Student: What is the target, and where does the antibody sit on it?

Tutor: It is the coenzyme F420 hydrogenase subunit delta, FrhD, from Methanocaldococcus jannaschii. The site is mostly loops, with some strand and helix, and mixes acidic side chains with hydrophobic ones. All structures and binding effects here are computed, so treat them as plausible estimates rather than measurements.

Student: Here is the target sequence: MNETMKAEIESQDDELFDLTPSYLKKEIMVLACGNILFADDGFSVHVIEKLNKILTDKEKQKIALVDAGAGAPQQVLTLIDENSKTKKIIVVDVIDWGIKPGEIKIIEKDELPNPKYHRLDSHDWPLAPLLREVAEKYNIEVKVVGCQAKYISEPDVYIGLSEEVEKAVDKAVEIILRELRGD

The starting antibody Fv, numbered sequentially along each chain, is: VH: QVQLVQSGAEVKKPGASVKVSCKASGYTFTGYYMHWVRQAPGQGLEWMGWINPNSGGTNYDEKFQGRVTMTRDTSISTAYMELSRLRSDDTAVYYCARGYYRFWSGYMDVWGQGTTVTVSS VL: DIQMTQSPSFLSASVGDRVTITCRASQGISSYLAWYQQKPEKAPKRLIYAASSLQSGVPSRFSGSGSGTEFTLTISSLQPEDFATYYCQQYNSYPYTFGQGTKLEIK

The predicted pose of the binder on its target:
Amino acid sequence: MNETMKAEIESQDDELFDLTPSYLKKEIMVLACGNILFADDGFSVHVIEKLNKILTDKEKQKIALVDAGAGAPQQVLTLIDENSKTKKIIVVDVIDWGIKPGEIKIIEKDELPNPKYHRLDSHDWPLAPLLREVAEKYNIEVKVVGCQAKYISEPDVYIGLSEEVEKAVDKAVEIILRELRGD
Amino acid sequence: QVQLVQSGAEVKKPGASVKVSCKASGYTFTGYYMHWVRQAPGQGLEWMGWINPNSGGTNYDEKFQGRVTMTRDTSISTAYMELSRLRSDDTAVYYCARGYYRFWSGYMDVWGQGTTVTVSS
Amino acid sequence: DIQMTQSPSFLSASVGDRVTITCRASQGISSYLAWYQQKPEKAPKRLIYAASSLQSGVPSRFSGSGSGTEFTLTISSLQPEDFATYYCQQYNSYPYTFGQGTKLEIK
Repeated sequence: MNETMKAEIESQDDELFDLTPSYLKKEIMVLACGNILFADDGFSVHVIEKLNKILTDKEKQKIALVDAGAGAPQQVLTLIDENSKTKKIIVVDVIDWGIKPGEIKIIEKDELPNPKYHRLDSHDWPLAPLLREVAEKYNIEVKVVGCQAKYISEPDVYIGLSEEVEKAVDKAVEIILRELRGD
Repeated sequence: QVQLVQSGAEVKKPGASVKVSCKASGYTFTGYYMHWVRQAPGQGLEWMGWINPNSGGTNYDEKFQGRVTMTRDTSISTAYMELSRLRSDDTAVYYCARGYYRFWSGYMDVWGQGTTVTVSS
Repeated sequence: DIQMTQSPSFLSASVGDRVTITCRASQGISSYLAWYQQKPEKAPKRLIYAASSLQSGVPSRFSGSGSGTEFTLTISSLQPEDFATYYCQQYNSYPYTFGQGTKLEIK
């Protein structure tokens, strides 16, 4: 099952005349990027799995947890339009910022790369400039919760996080919960 | 382990086309952008554009729009850059370079060895 | 396009010297700046990314600093193998653009 189909499975019971994916009907999106098969690249999957267990059913009415994998986050973002209910996007991903492994860096909308020309074709473009373009166009708040990876095994399969990144999962969950709950 | 190996030197006449190949190994080819950068003799570096090997989508610097075509063959992990209607000022070393799209840094971390293209009448 | 201006264009220094190369962007690029070293007849090699992050395998005598429009590359104690041309490059906006280069000659 490809990443686009995985994102759409949760919306199968939507109204016949409304083809909007269910995650775009919620005000807050937590967008997980990465592949659990490649060591620390699985960081975001672990984060959203914990969030799924912690969030109440009432909170999930306003908060979409979206597992986009490594290849589909652009596809998720390109479905946002003026009719979408999205007001905030929290992106969860590993980063390469050259800081200590397991350290979390928060990136705000104004710190994202700013493409010179608005000729972005949705899923062809890098995630960061696309995220900024979409967020500015639709006045969406953005927060990137990035964890410095220690080891990404691609192309070799290795399931499991490094010790430093595993410890960062709980820190990321705490940061995201505060953001989601207004603390 | 990550390696980009380019095709050999080319000598062309004005008005011809050149197609440079860049074979990737040691990583998942479709998971990273491939950039093309050129360097004229004694000059600095000039970014030409990128291809997304997964989708085949491209982004070119405007000064090459209409003359450059970037393609790839995912079955052999190879990217291509074709430049048409060559002029003498297209004489340069052409590099392919891999760029991350996800680590919030769109920089070129691994470079090919370069391909010298000489355009002379 | 974002113009990247390096200074100086040429620099001659002795082994052991502290060397500083500056790079100015024509508009803000946050920390989306990389530094490359290029030796004669070789492809460029990345030294620094995210303005200040040292690439794995690069000697600790290299460091980068700056944000916004002003950036520096510092070599704290110059070694003979540091003879090269150094380029800054912004990756904040397309097209990506490079500085004109700084050729470092060892006395």

How do they meet?

Tutor: In CDR-H3, heavy R102 forms salt bridges with target D41 and D93, while heavy F103 and W104 lie against target I95. Heavy Y33 and W50 cover target D124 and W125, and light Y32, Y49 and A50 gather around target W97.

Student: What happens with heavy H35N and light N92Y?

Tutor: The pair is a predicted gain and becomes the baseline. Light Y92 keeps the backbone hydrogen bond to target N114, while its larger side chain rests on target P113 and N114 and hydrogen-bonds to R132. Heavy position 35 has no stable target contact either way. The tyrosine offers the visible explanation, but the two substitutions are not separated.

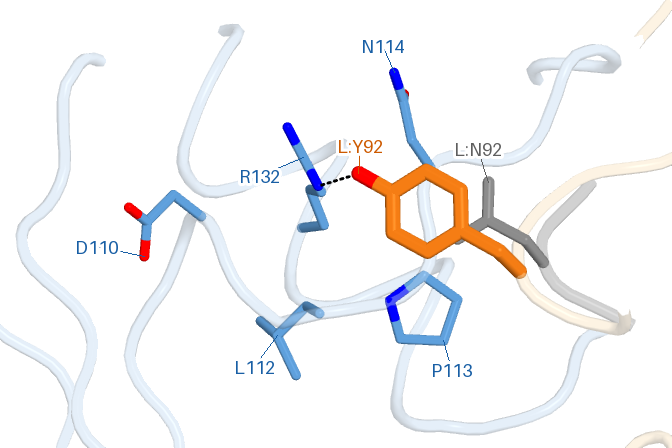
Light N92Y near target P113, N114 and R132, with the old side chain gray, the new one orange and target residues blue. Throughout, dashed lines are the polar contacts of just the one model drawn; some don't hold up in repeat predictions, and the text doesn't count them.

Student: And heavy Y33I, W104L and Y107Q with light Y49V and A50Y?

Tutor: That variant comes out behind in the prediction. Replacing the tyrosines removes hydrogen bonds from heavy 33 to the target D124 backbone, and from heavy 107 and light 49 to target D96. Heavy L104 and light Y50 both reach target W97 and I107, but the whole binder shifts, so blame is hard to assign.

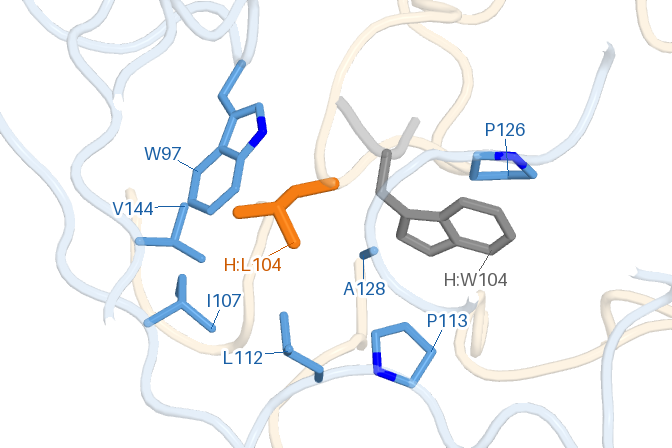
Heavy W104L with target W97, I107 and A128.

Student: What about heavy W50D and Y100T with light Y92N?

Tutor: This is computed to be unfavorable. Light N92 still touches target P113 and bonds to N114, but loses the link to target R132. Heavy W50 and Y100 only graze the target, and their smaller replacements make no lasting contact. Losing three aromatic rings may loosen the fit.

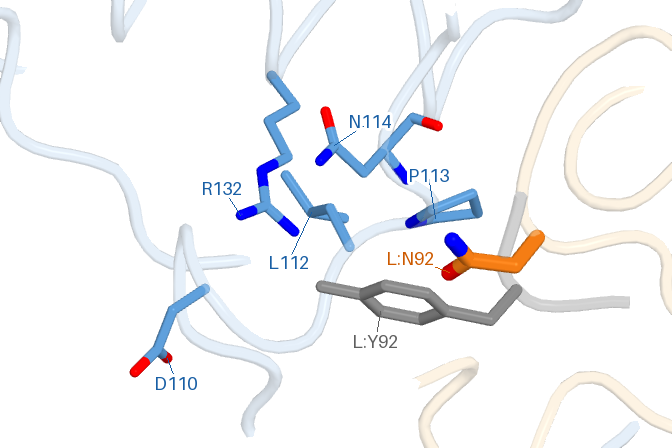
Light Y92N beside target P113, N114 and R132.

Student: Suppose heavy W50D and light Y92N come with light Y94W instead.

Tutor: The result is a predicted loss. In CDR-L3, light W94 settles against target P126, which the tyrosine only brushes. Light N92, however, now merely skims target L112 through N114, without the tyrosine's hydrogen bonds. The added packing apparently does not compensate.

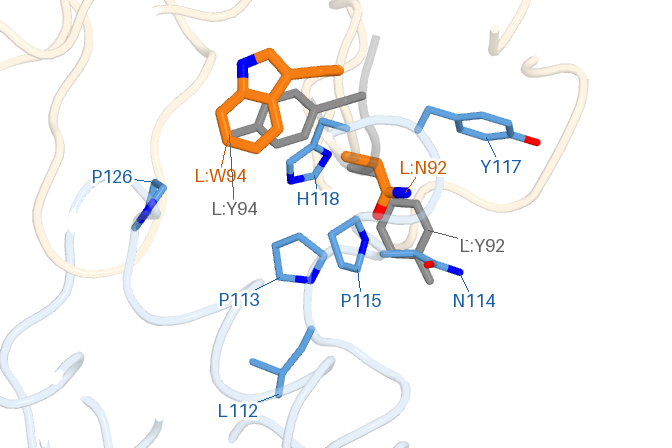
Light Y92N and Y94W with target P113, N114, Y117 and P126.

Student: How do heavy W50D, N54R and F103L fare with light Y91W and Y92N?

Tutor: They are predicted to be beneficial, and all five enter the baseline. Light W91 reaches target W97, where the smaller tyrosine has no stable contact. Heavy L103 keeps the phenylalanine's contacts with target L127 and A128, including the backbone bond, while trading target L112 and V144 for D93. Heavy R54 just grazes target A70 and G71. Since heavy W50D and light Y92N also occur in two losing variants, the benefit plausibly comes from among the other three.

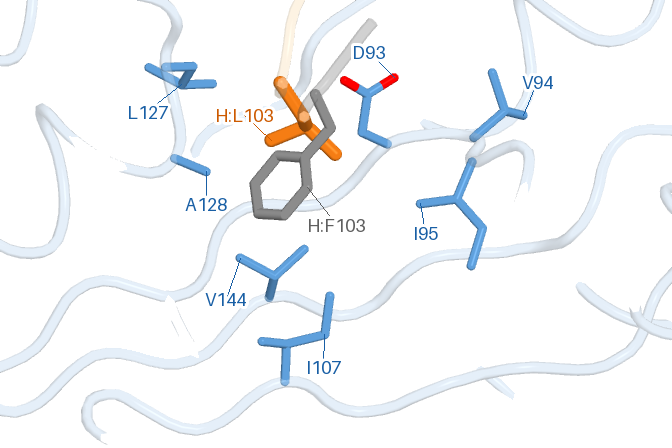
Heavy F103L among target D93, L127, A128 and V144.

Student: What do heavy Y101T and light W91Y do?

Tutor: They are probably a predicted loss, so the baseline stays. Light Y91 gives up the contact with target W97. Heavy 101 is marginal either way, brushing target D41 as tyrosine and target Q74 and P126 as threonine. The lost tryptophan pairing is a possible cause.

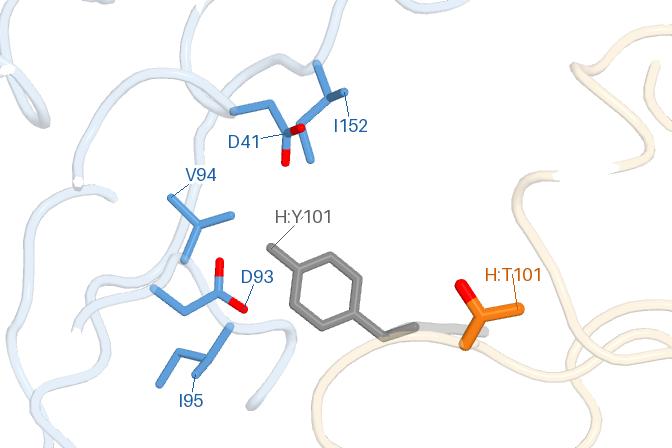
Heavy Y101T near target D41, D93 and I152.

Student: And heavy G31Y and N35H with light A50D?

Tutor: The prediction shows a large loss. Heavy Y31 gains a hydrogen bond to target D41, which glycine lacks, but light D50 hardly meets target W97, where alanine fits closely. Light Y32 loses that ring too, and heavy D109 ends up near the like-charged target D96. A carboxylate likely suits this aromatic and acidic patch poorly.

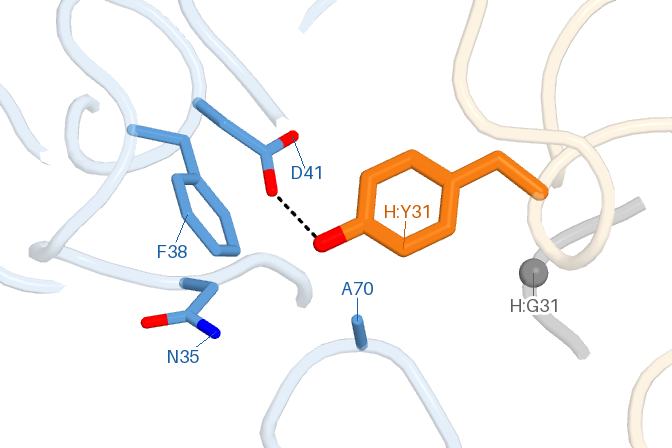
Heavy G31Y with target N35, F38, D41 and A70.

Student: What about heavy L103I with light W91Y?

Tutor: That pair is predicted to be deleterious. Heavy I103 still touches target L127 and A128, but its backbone bond to A128 disappears, as does the one from heavy R102 to L127. Isoleucine branches close to the backbone and may disturb that pairing. Light Y91 also loses target W97, so either substitution could be responsible.

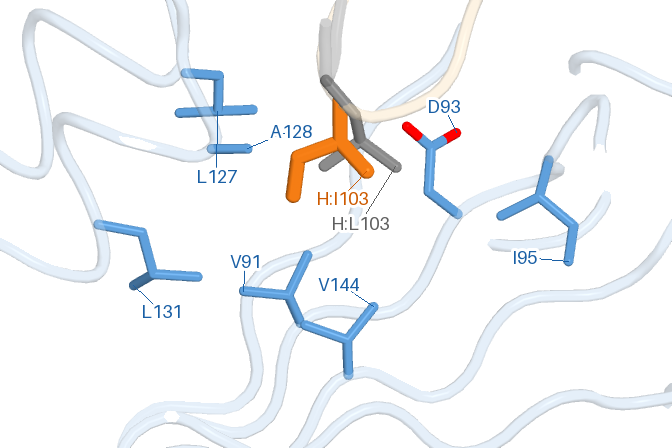
Heavy L103I among target D93, I95, L127 and A128.

Student: What if heavy G31Y and N35H come with light S31K?

Tutor: The variant falls behind in the prediction. Heavy Y31 adds a hydrogen bond to target N35, while light K31 loses the serine's faint touch on target W97. Light Y32 again leaves that ring, and heavy Y32 loses its bond to target E154. The loss is milder than in the variant with light A50D, which supports suspecting that aspartate.

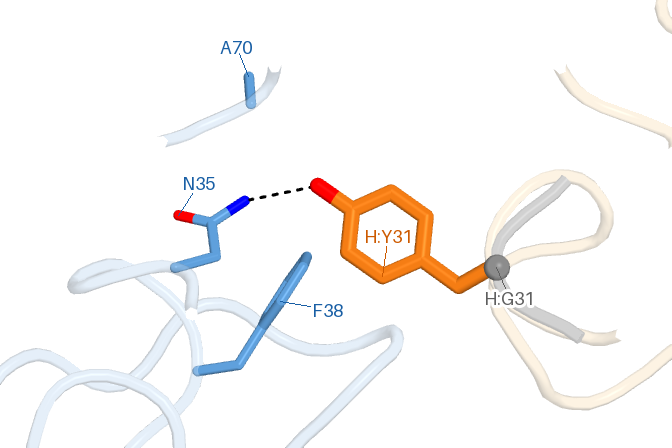
Heavy G31Y beside target N35, F38 and A70.

Student: How about heavy T28I, Y33W and M108F with light S93T?

Tutor: Together they are predicted to be neutral and are not kept. Heavy I28 trades a side-chain hydrogen bond to target E154 for contact with F38. Heavy W33 lies across target D124, W125 and P126 without the tyrosine's bonds to their backbone. Light T93 touches target Y117 instead of K116, and heavy 108 stays out of contact. Added packing may offset lost hydrogen bonds.

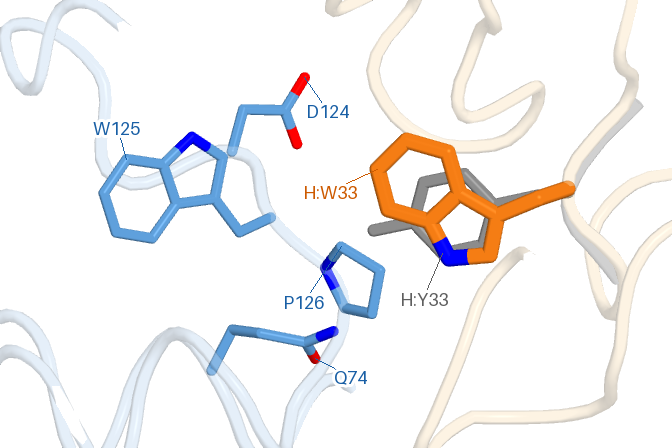
Heavy Y33W with target D124, W125 and P126.

Student: And heavy G31Y, Y33W and D61A?

Tutor: These give a slight predicted gain and form the new baseline. In CDR-H1, heavy Y31 bonds to target N35 and leans on F38, where glycine offers nothing. Heavy W33 again exchanges hydrogen bonds for broader coverage of target D124 through P126. Heavy 61, in the framework, has no steady contact before or after. The larger rings may help, though neither is tested alone.

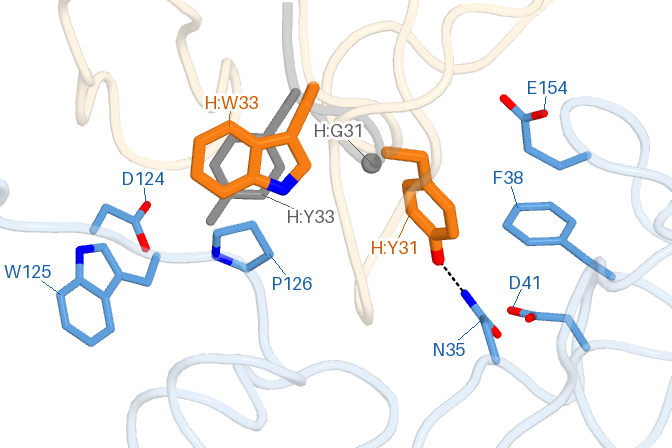
Heavy Y33W and G31Y with target N35, F38, D124, W125 and P126.

Student: What follows from heavy T28I, N35H and M108F?

Tutor: Predicted binding is essentially unchanged, and the baseline stands. Heavy I28 loses the threonine's side-chain bond to target E154 but reaches F38 and P155, apparently an even exchange. Heavy 35 and 108 engage the target in neither form.

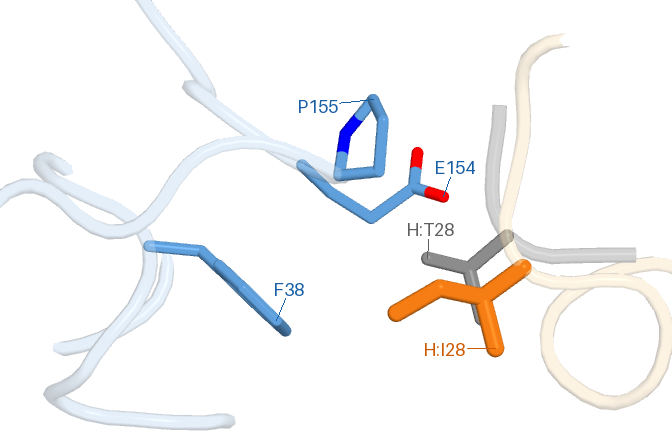
Heavy T28I near target F38, E154 and P155.

Student: And heavy N35H, N52Y and A61D?

Tutor: This variant comes out level in the prediction and is not carried forward. In CDR-H2, heavy Y52 gives up the asparagine's hydrogen bond and packing with target D124 and only brushes target Q74. The other two positions make no steady contact, and light W91 slips off target W97. The contacts do not explain why these losses cost so little.

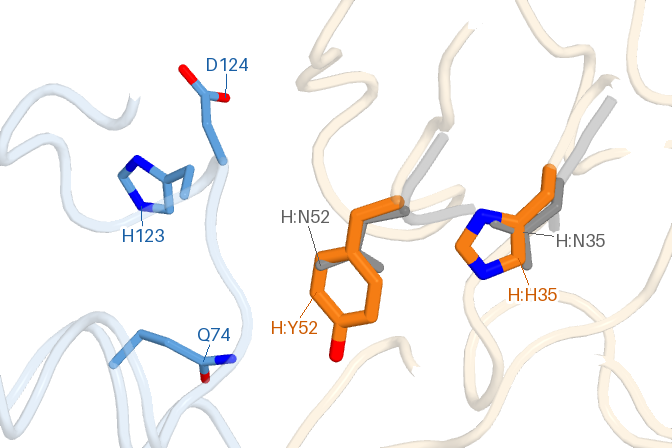
Heavy N52Y and N35H with target Q74, H123 and D124.

Student: What does heavy T28I do alone?

Tutor: It is predicted to be neutral, so threonine stays. Both residues bond to target E154 through their backbone. Threonine adds a hydroxyl bond there, whereas isoleucine adds nonpolar contact with target F38 and P155. This position seems to accept either chemistry.

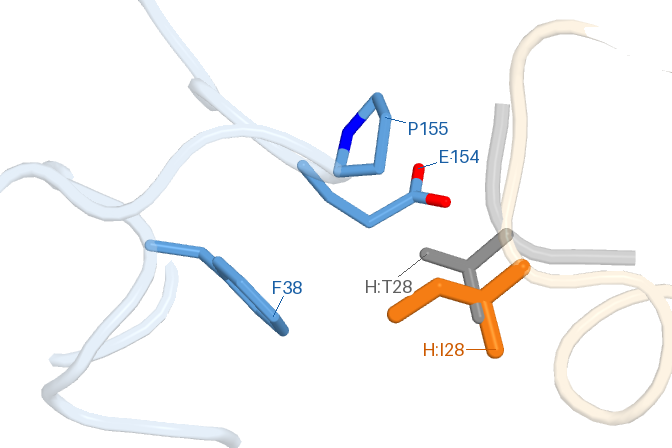
Heavy T28I beside target F38, E154 and P155.

Student: And heavy T28I and V110Y with light S93T?

Tutor: That combination is computed to be unfavorable. Heavy I28 makes the same exchange, and light T93 keeps the serine's contacts while adding packing against target N114. Heavy 110 has no stable target contact either way, yet heavy Y100 loses its hold on target D96. Since heavy T28I is neutral alone and light S93T appears in a neutral variant, the bulky heavy Y110 may be disturbing CDR-H3 indirectly.

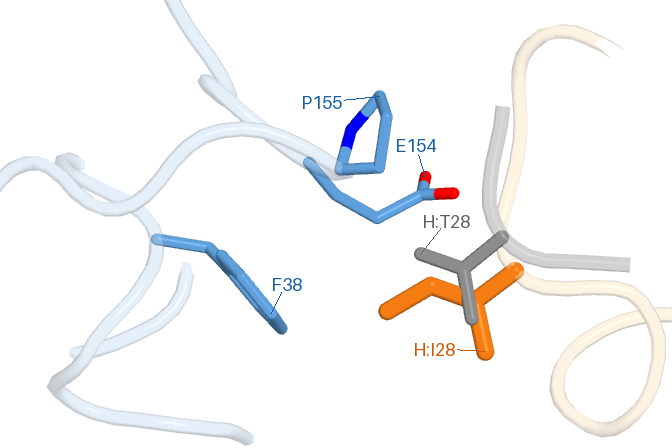
Heavy T28I with target F38, E154 and P155.

Student: Which design is best overall?

Tutor: The one carrying heavy G31Y, Y33W, H35N, W50D, N54R, D61A and F103L with light Y91W. It comes out far ahead of the start in the prediction, with a confidently modelled interface. Its sequence is: VH: QVQLVQSGAEVKKPGASVKVSCKASGYTFTYYWMNWVRQAPGQGLEWMGDINPRSGGTNYAEKFQGRVTMTRDTSISTAYMELSRLRSDDTAVYYCARGYYRLWSGYMDVWGQGTTVTVSS VL: DIQMTQSPSFLSASVGDRVTITCRASQGISSYLAWYQQKPEKAPKRLIYAASSLQSGVPSRFSGSGSGTEFTLTISSLQPEDFATYYCQQWNSYPYTFGQGTKLEIK

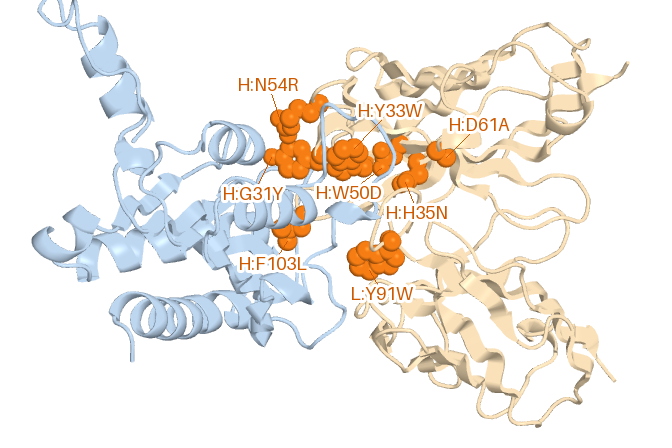
The whole final complex, with the target pale blue, the binder pale orange and side chains that differ from the start as orange spheres.

Student: So what does this target want from a binder?

Tutor: The predictions favor a CDR-H3 with a positive charge at heavy R102 facing target D41 and D93, leucine at heavy 103 pairing with the backbone of target L127 and A128, and tryptophan at heavy 104 against target I95 and W97. They favor surrounding target W97 with aromatic light Y32, Y49 and W91 and small light A50. Rings at heavy 31 and 33, covering target F38 and D124 through P126, may add a little, while heavy 28 takes threonine or isoleucine.

They disfavor variants that put an acid at light 50, isoleucine at heavy 103 or tyrosine at heavy 110, or that remove the tyrosines bonding to target D96. Those warnings are inferences, because each substitution arrives with others.